A glutamate on a loop of the target, a carrier domain-containing protein from Vibrionaceae, stood out at the site addressed by this nanobody, offering both a charged side chain and an accessible backbone. All structures described here, and every gain, loss or lack of change, were estimated by computation and not measured.

Target sequence: MQLITQSKMEAWLLEYLMPTFHQNNLSPNVNTSFDALGLDSMTRVQLVTALEDELGVELDPVLGFEYPTIASLCKQVESMQEA

Starting nanobody: QVQLVESGGGLVQAGDSLRLSCAASGRTDSIKTMAWFRQAPGKEREFVAAINASSGNTYYADSVRGRFTISKDNAKNTVNLRMNSLKSEDTAIYYCAAAVMALKGKNIPPNRLNYWGQGTQVTVSS

Residues are numbered sequentially along each chain, without an antibody scheme. Initially, the binder's CDR2 residues Asn52, Ser55, Asn57 and Tyr59 hydrogen-bonded to that glutamate, Glu58. In CDR3, Ala102 and Lys104 paired with the target backbone at Glu58 and Gly56, while other residues reached both ends of the target chain.

## Step 1: S54A/S55T/N57T/N111G

S54A/S55T/N57T/N111G was predicted to impair binding relative to the starting design. Neither threonine kept its predecessor's hydrogen bond to target Glu58, and binder position 54 remained unengaged. Gly111 only grazed target Gln2, where Asn111 had packed and made hydrogen bonds. The lost polar contacts plausibly explained the decline, although no edit was isolated.

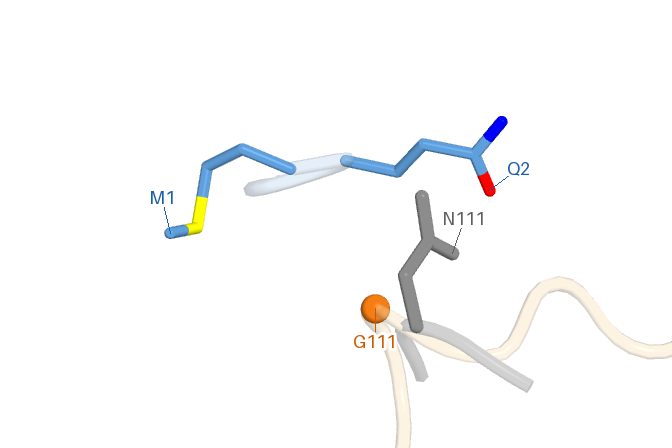
N111G beside target Met1 and Gln2, with the old side chain in gray, the new in orange and target residues in blue. Here and below, any dashes link polar atoms that lie close in one sampled model; only those that persist from model to model count as bonds in the text.

## Step 2: N52T/S55G/A102G/R112M

The calculation disfavored N52T/S55G/A102G/R112M. Binder positions 52 and 55 stopped hydrogen-bonding to target Glu58, whereas Gly102 preserved its backbone pairing. Met112 lay against target Leu3 and Ile4 but lacked the arginine's bond to the Leu55 backbone. The added nonpolar contact may have been too little compensation.

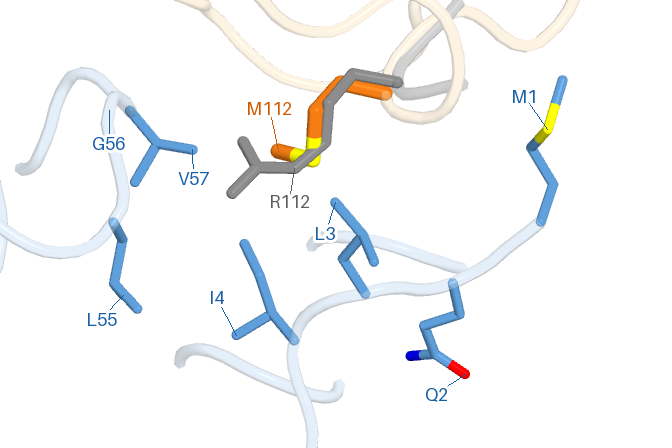
R112M with target Leu3, Ile4, Leu55 and their neighbors.

## Step 3: N114P

N114P left predicted binding essentially unchanged, and the starting design remained the running best. Proline rested against target Met1, which the asparagine had only brushed, and binder Ala102 gained contact with target Glu58. This extra packing brought no evident benefit.

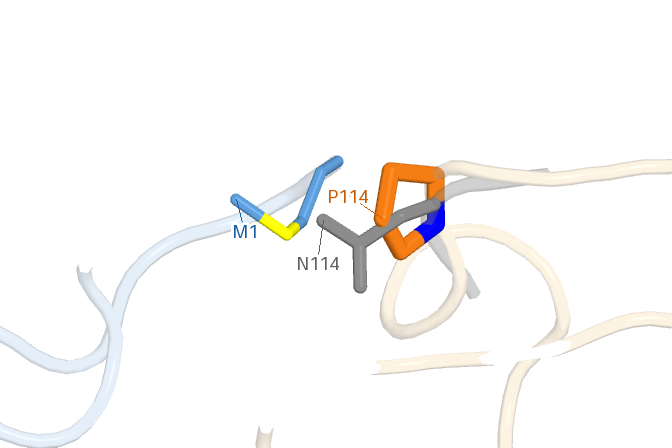
N114P next to target Met1.

## Step 4: N52S/S55D/L103Y/P109F

N52S/S55D/L103Y/P109F gave a better predicted binder and became the running best. Tyr103 packed against target Val57, which leucine had scarcely reached, and Phe109 met target Gln2, where proline had made no lasting contact. Binder Arg112 and Asn114 gained hydrogen bonds to the target backbone at Gln2 and Gln81, respectively.

CDR2 meanwhile gave up several bonds to target Glu58: Ser52 hardly touched it, Asn57 and Tyr59 let go, and Asp55 placed a like charge nearby. The CDR3 gains may have outweighed these costs, but the credit could not be assigned to any one edit.

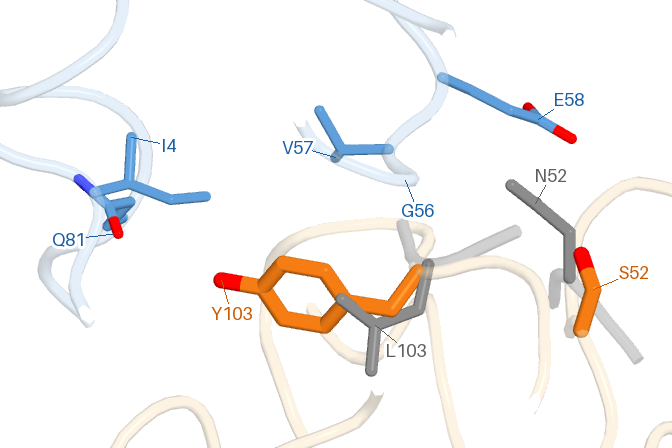
L103Y and N52S with target residues including Gly56, Val57 and Glu58.

## Step 5: S54A/D55S/F109P/R112M

By the model, S54A/D55S/F109P/R112M was less likely to bind than the running best. Ala54 lost the hydrogen bond that Ser54 now made to target Glu58, but binder Ser52, Ser55, Asn57 and Tyr59 all gained one. Pro109 left target Gln2, and Met112 exchanged the arginine's bonds to the backbone of target Met1, Gln2 and Leu55 for contact with Leu3. Binder Asn114 and Tyr115 also lost their hold on the target's C-terminus. A richer network around Glu58 apparently could not offset the CDR3 losses.

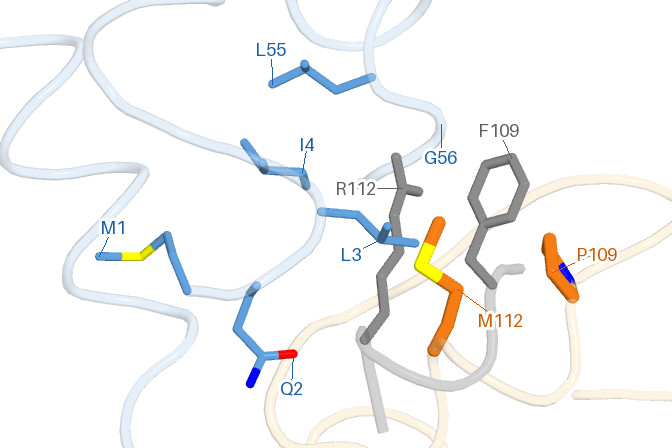
R112M and F109P near target Met1 through Ile4, Leu55 and Gly56.

## Step 6: S54L/A102L/Y103R/N111Q

S54L/A102L/Y103R/N111Q was strongly disfavored by the calculation. Beforehand, binder Ser54 and Ala102 had engaged target Glu58, Tyr103 had covered target Val57, and Asn111 had leaned on target Leu3. The variant could not be placed reliably, so its contacts were unknown. Crowding by the leucines and the new charge at position 103 were possible causes.

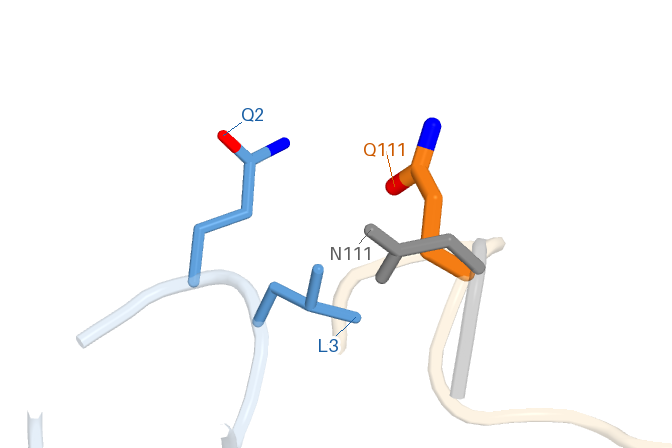
N111Q near target Gln2 and Leu3, with the variant laid onto the earlier design's pose.

## Step 7: D55T/Y103L/F109P/N111G

D55T/Y103L/F109P/N111G was about neutral in the calculation and was not carried forward. Thr55 replaced the like charge beside target Glu58 with packing and a hydrogen bond, and binder Ser52, Asn57 and Tyr59 bonded to it too. Gly111 traded contact with target Leu3 for backbone pairing with Gln2. However, Leu103 and Pro109 only skimmed the target, and the bonds from binder Arg112 to target Gln2 and from binder Asn114 to target Gln81 disappeared. Gains and losses seemed to cancel, suggesting that the aromatic pair was dispensable in this setting.

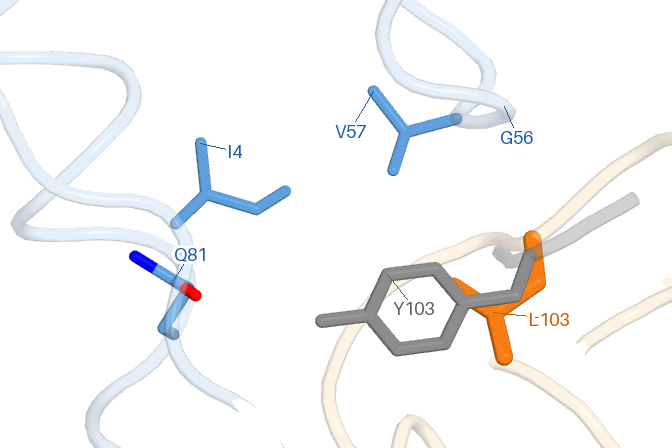
Y103L among target Ile4, Gly56, Val57 and Gln81.

## Step 8: Y103R

Y103R alone was predicted to impair binding severely. The tyrosine had lain against target Val57, and with arginine no dependable arrangement emerged. Since leucine had been tolerated in other designs, the likely problem was a charged group at a nonpolar patch, despite the acidic residues nearby. This edit could also have sufficed to cause the outcome of step 6.

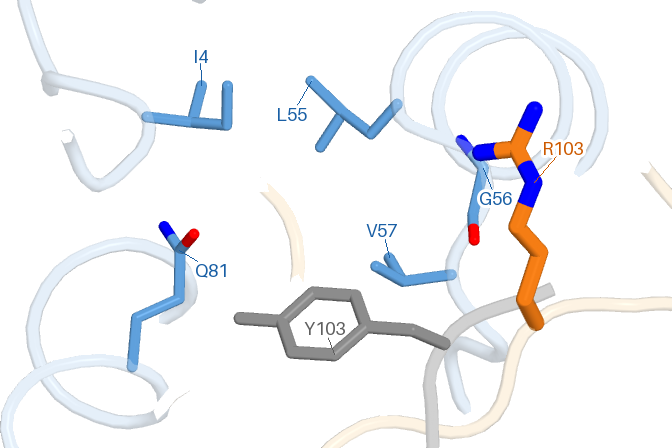
Y103R with target Ile4, Leu55, Gly56, Val57 and Gln81.

## Step 9: V100P

V100P yielded a poorer predicted binder. Proline kept the valine's contacts with target Gln81 and Ala83 and added Glu82. Elsewhere, binder Asn114 stopped packing against target Ala83, and binder Lys104 shifted its packing from target Glu58 to Glu52. Proline's restricted backbone may have reshaped CDR3, since the local contacts alone did not explain the decline.

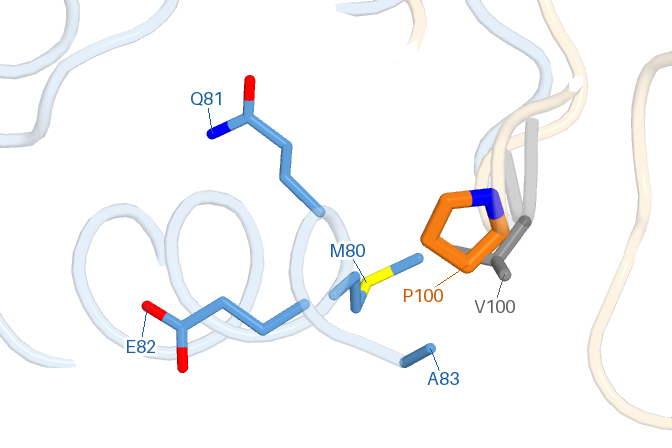
V100P beside target Met80 through Ala83.

## Step 10: S52N/V100A/F109P/N111D

The model rated S52N/V100A/F109P/N111D far less likely to bind and gave no trustworthy complex. The edits shortened binder Val100, which had touched target Gln81 and Ala83, removed the ring at target Gln2, and put a charge where binder Asn111 had met target Leu3. Asn52 and Pro109 had both been present in the starting nanobody, which cast suspicion on Ala100 or Asp111 without singling out either.

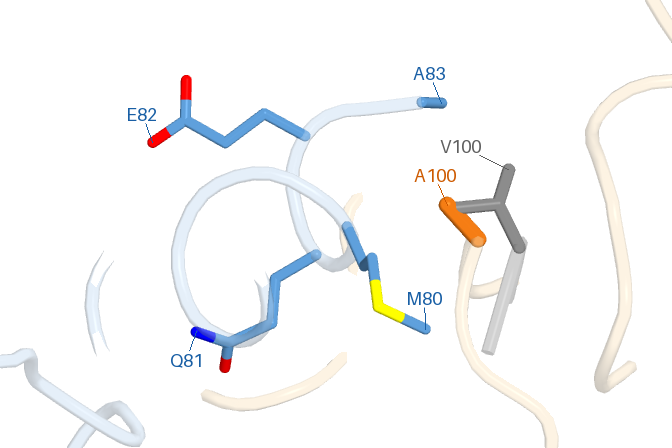
V100A beside target Met80, Gln81, Glu82 and Ala83.

## Step 11: N114Y

N114Y made a much poorer predicted binder. The asparagine had hydrogen-bonded to the backbone of target Gln81 and packed against Ala83, whereas the variant's placement was too uncertain to interpret. Tyrosine may have broken that bond or been too bulky. Proline had been neutral here in step 3, but in a design that lacked those contacts.

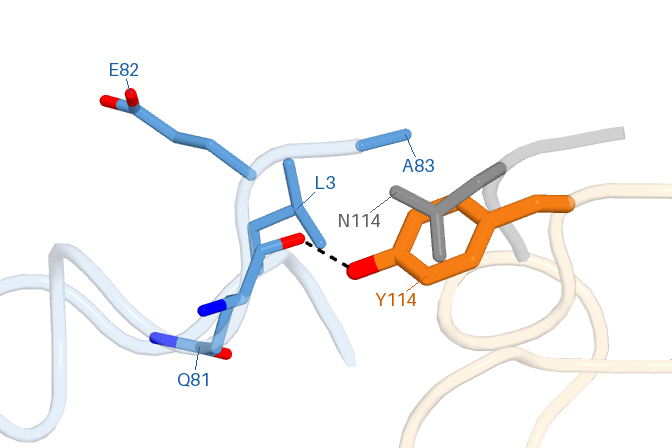
N114Y with target Leu3 and Gln81 through Ala83.

## Step 12: Y115V

The calculation heavily disfavored Y115V. Binder Tyr115 had rested on target Ala83, and the valine variant found no convincing position on the target. A short, branched side chain might fail to reach the target or to support the base of CDR3, though the modest original contact did not account for so large an effect.

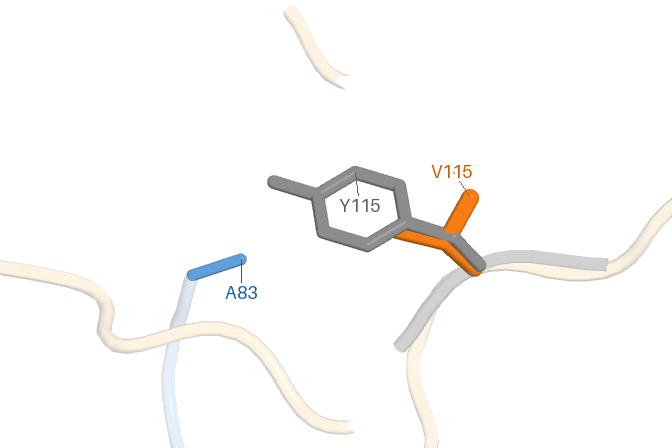
Y115V near target Ala83, with the variant superimposed on the earlier design's pose.

## Step 13: S54Y/A102W/Y103D/N114T

S54Y/A102W/Y103D/N114T was predicted to impair binding greatly, and its contacts could not be assigned. Large rings replaced the small binder residues beside target Glu58, a carboxylate replaced the ring on target Val57, and threonine replaced the asparagine bonded to target Gln81. Crowding, repulsion from the acidic site and a lost hydrogen bond were all plausible but inseparable.

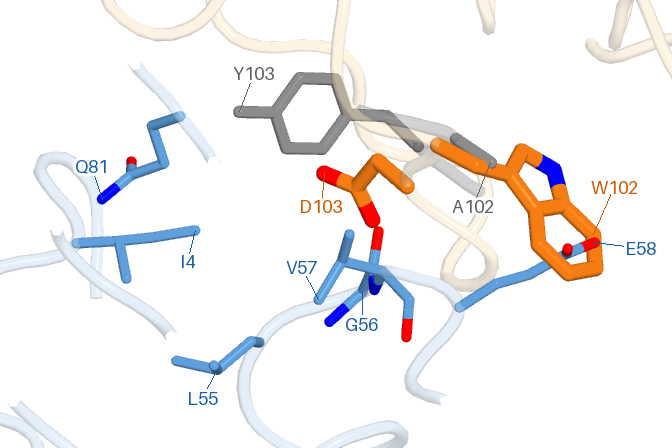
Y103D and A102W near target Leu55 through Glu58, with the variant laid onto the earlier design's pose.

## Step 14: A102G

A102G was favored by the calculation and became the running best. Glycine gave up the alanine's packing against target Glu58 but retained the backbone hydrogen bond. Binder Ser52 gained a bond to Glu58, binder Lys104 moved its packing from Glu58 to target Glu52, and binder Val100 lost contact with target Gln81. Removing the methyl group may have let the glutamate settle against CDR2. In step 2, the accompanying edits or the different background presumably masked this benefit.

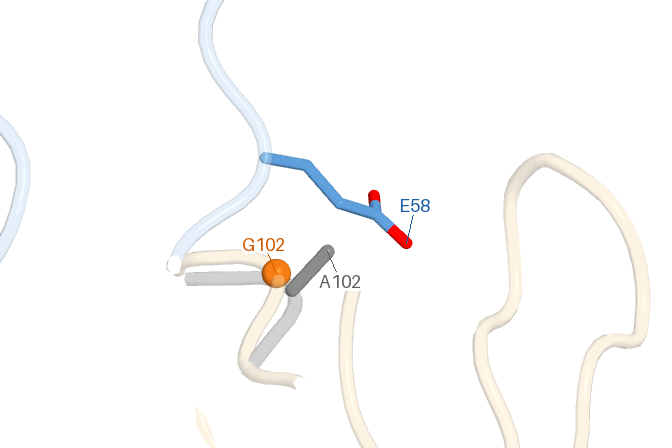
A102G next to target Glu58.

## Step 15: F109W

F109W made no appreciable difference to predicted binding, so phenylalanine was retained. Tryptophan kept the contact with target Gln2 and extended to Met1. As in step 3, added packing against Met1 appeared to count for little.

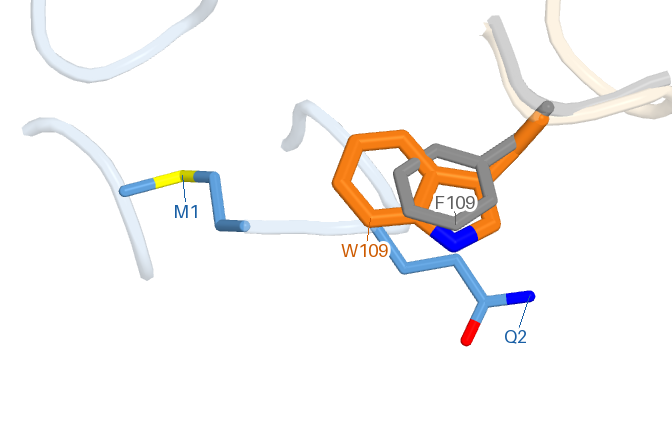
F109W beside target Met1 and Gln2.

## Step 16: S52Y

With S52Y, the nanobody was far less likely to bind, by the model. Serine had hydrogen-bonded to target Glu58, whereas tyrosine made no persistent contact with the target. Although both carry a hydroxyl, the ring was probably too long for a space that had accommodated serine and asparagine.

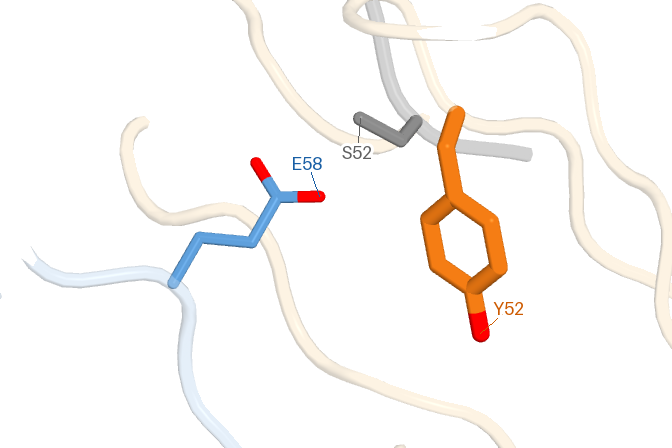
S52Y with target Glu58.

## The final design

The overall best was the design from step 14, carrying N52S/S55D/A102G/L103Y/P109F. It was a far better predicted binder than the start, and its interface was modelled with moderate confidence.

Final sequence: QVQLVESGGGLVQAGDSLRLSCAASGRTDSIKTMAWFRQAPGKEREFVAAISASDGNTYYADSVRGRFTISKDNAKNTVNLRMNSLKSEDTAIYYCAAAVMGYKGKNIFPNRLNYWGQGTQVTVSS

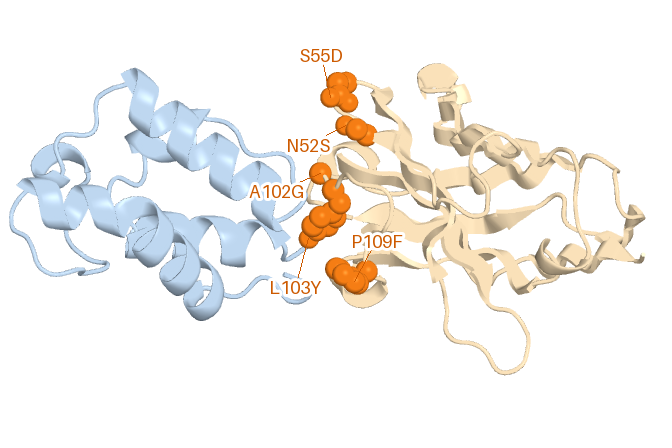
The final complex, with the target in pale blue, the binder in pale orange and side chains that differ from the start as orange spheres.

At the target's Gly56 to Glu58 loop, the predictions favored small binder residues around the glutamate: serines at 52 and 54 for hydrogen bonds, and glycine at 102 for backbone pairing. Binder Met101 and Tyr103 supplied nonpolar surface for target Val57. Binder Lys104, which like Met101 was never edited, bonded to the backbone of target Gly56 and formed a salt bridge with Glu52. Binder Asp55 was carried along despite its like charge and was never shown to help.

At the target's N-terminus, the favored designs used binder Arg112 for hydrogen bonds to the backbone, with either phenylalanine or tryptophan serving at 109. At the C-terminus they relied on binder Val100, Asn114 and Tyr115. The predictions argued against bulky side chains facing Glu58, charge at binder position 103, proline at 100, tyrosine at 114 and valine at 115, and, less directly, against methionine at 112.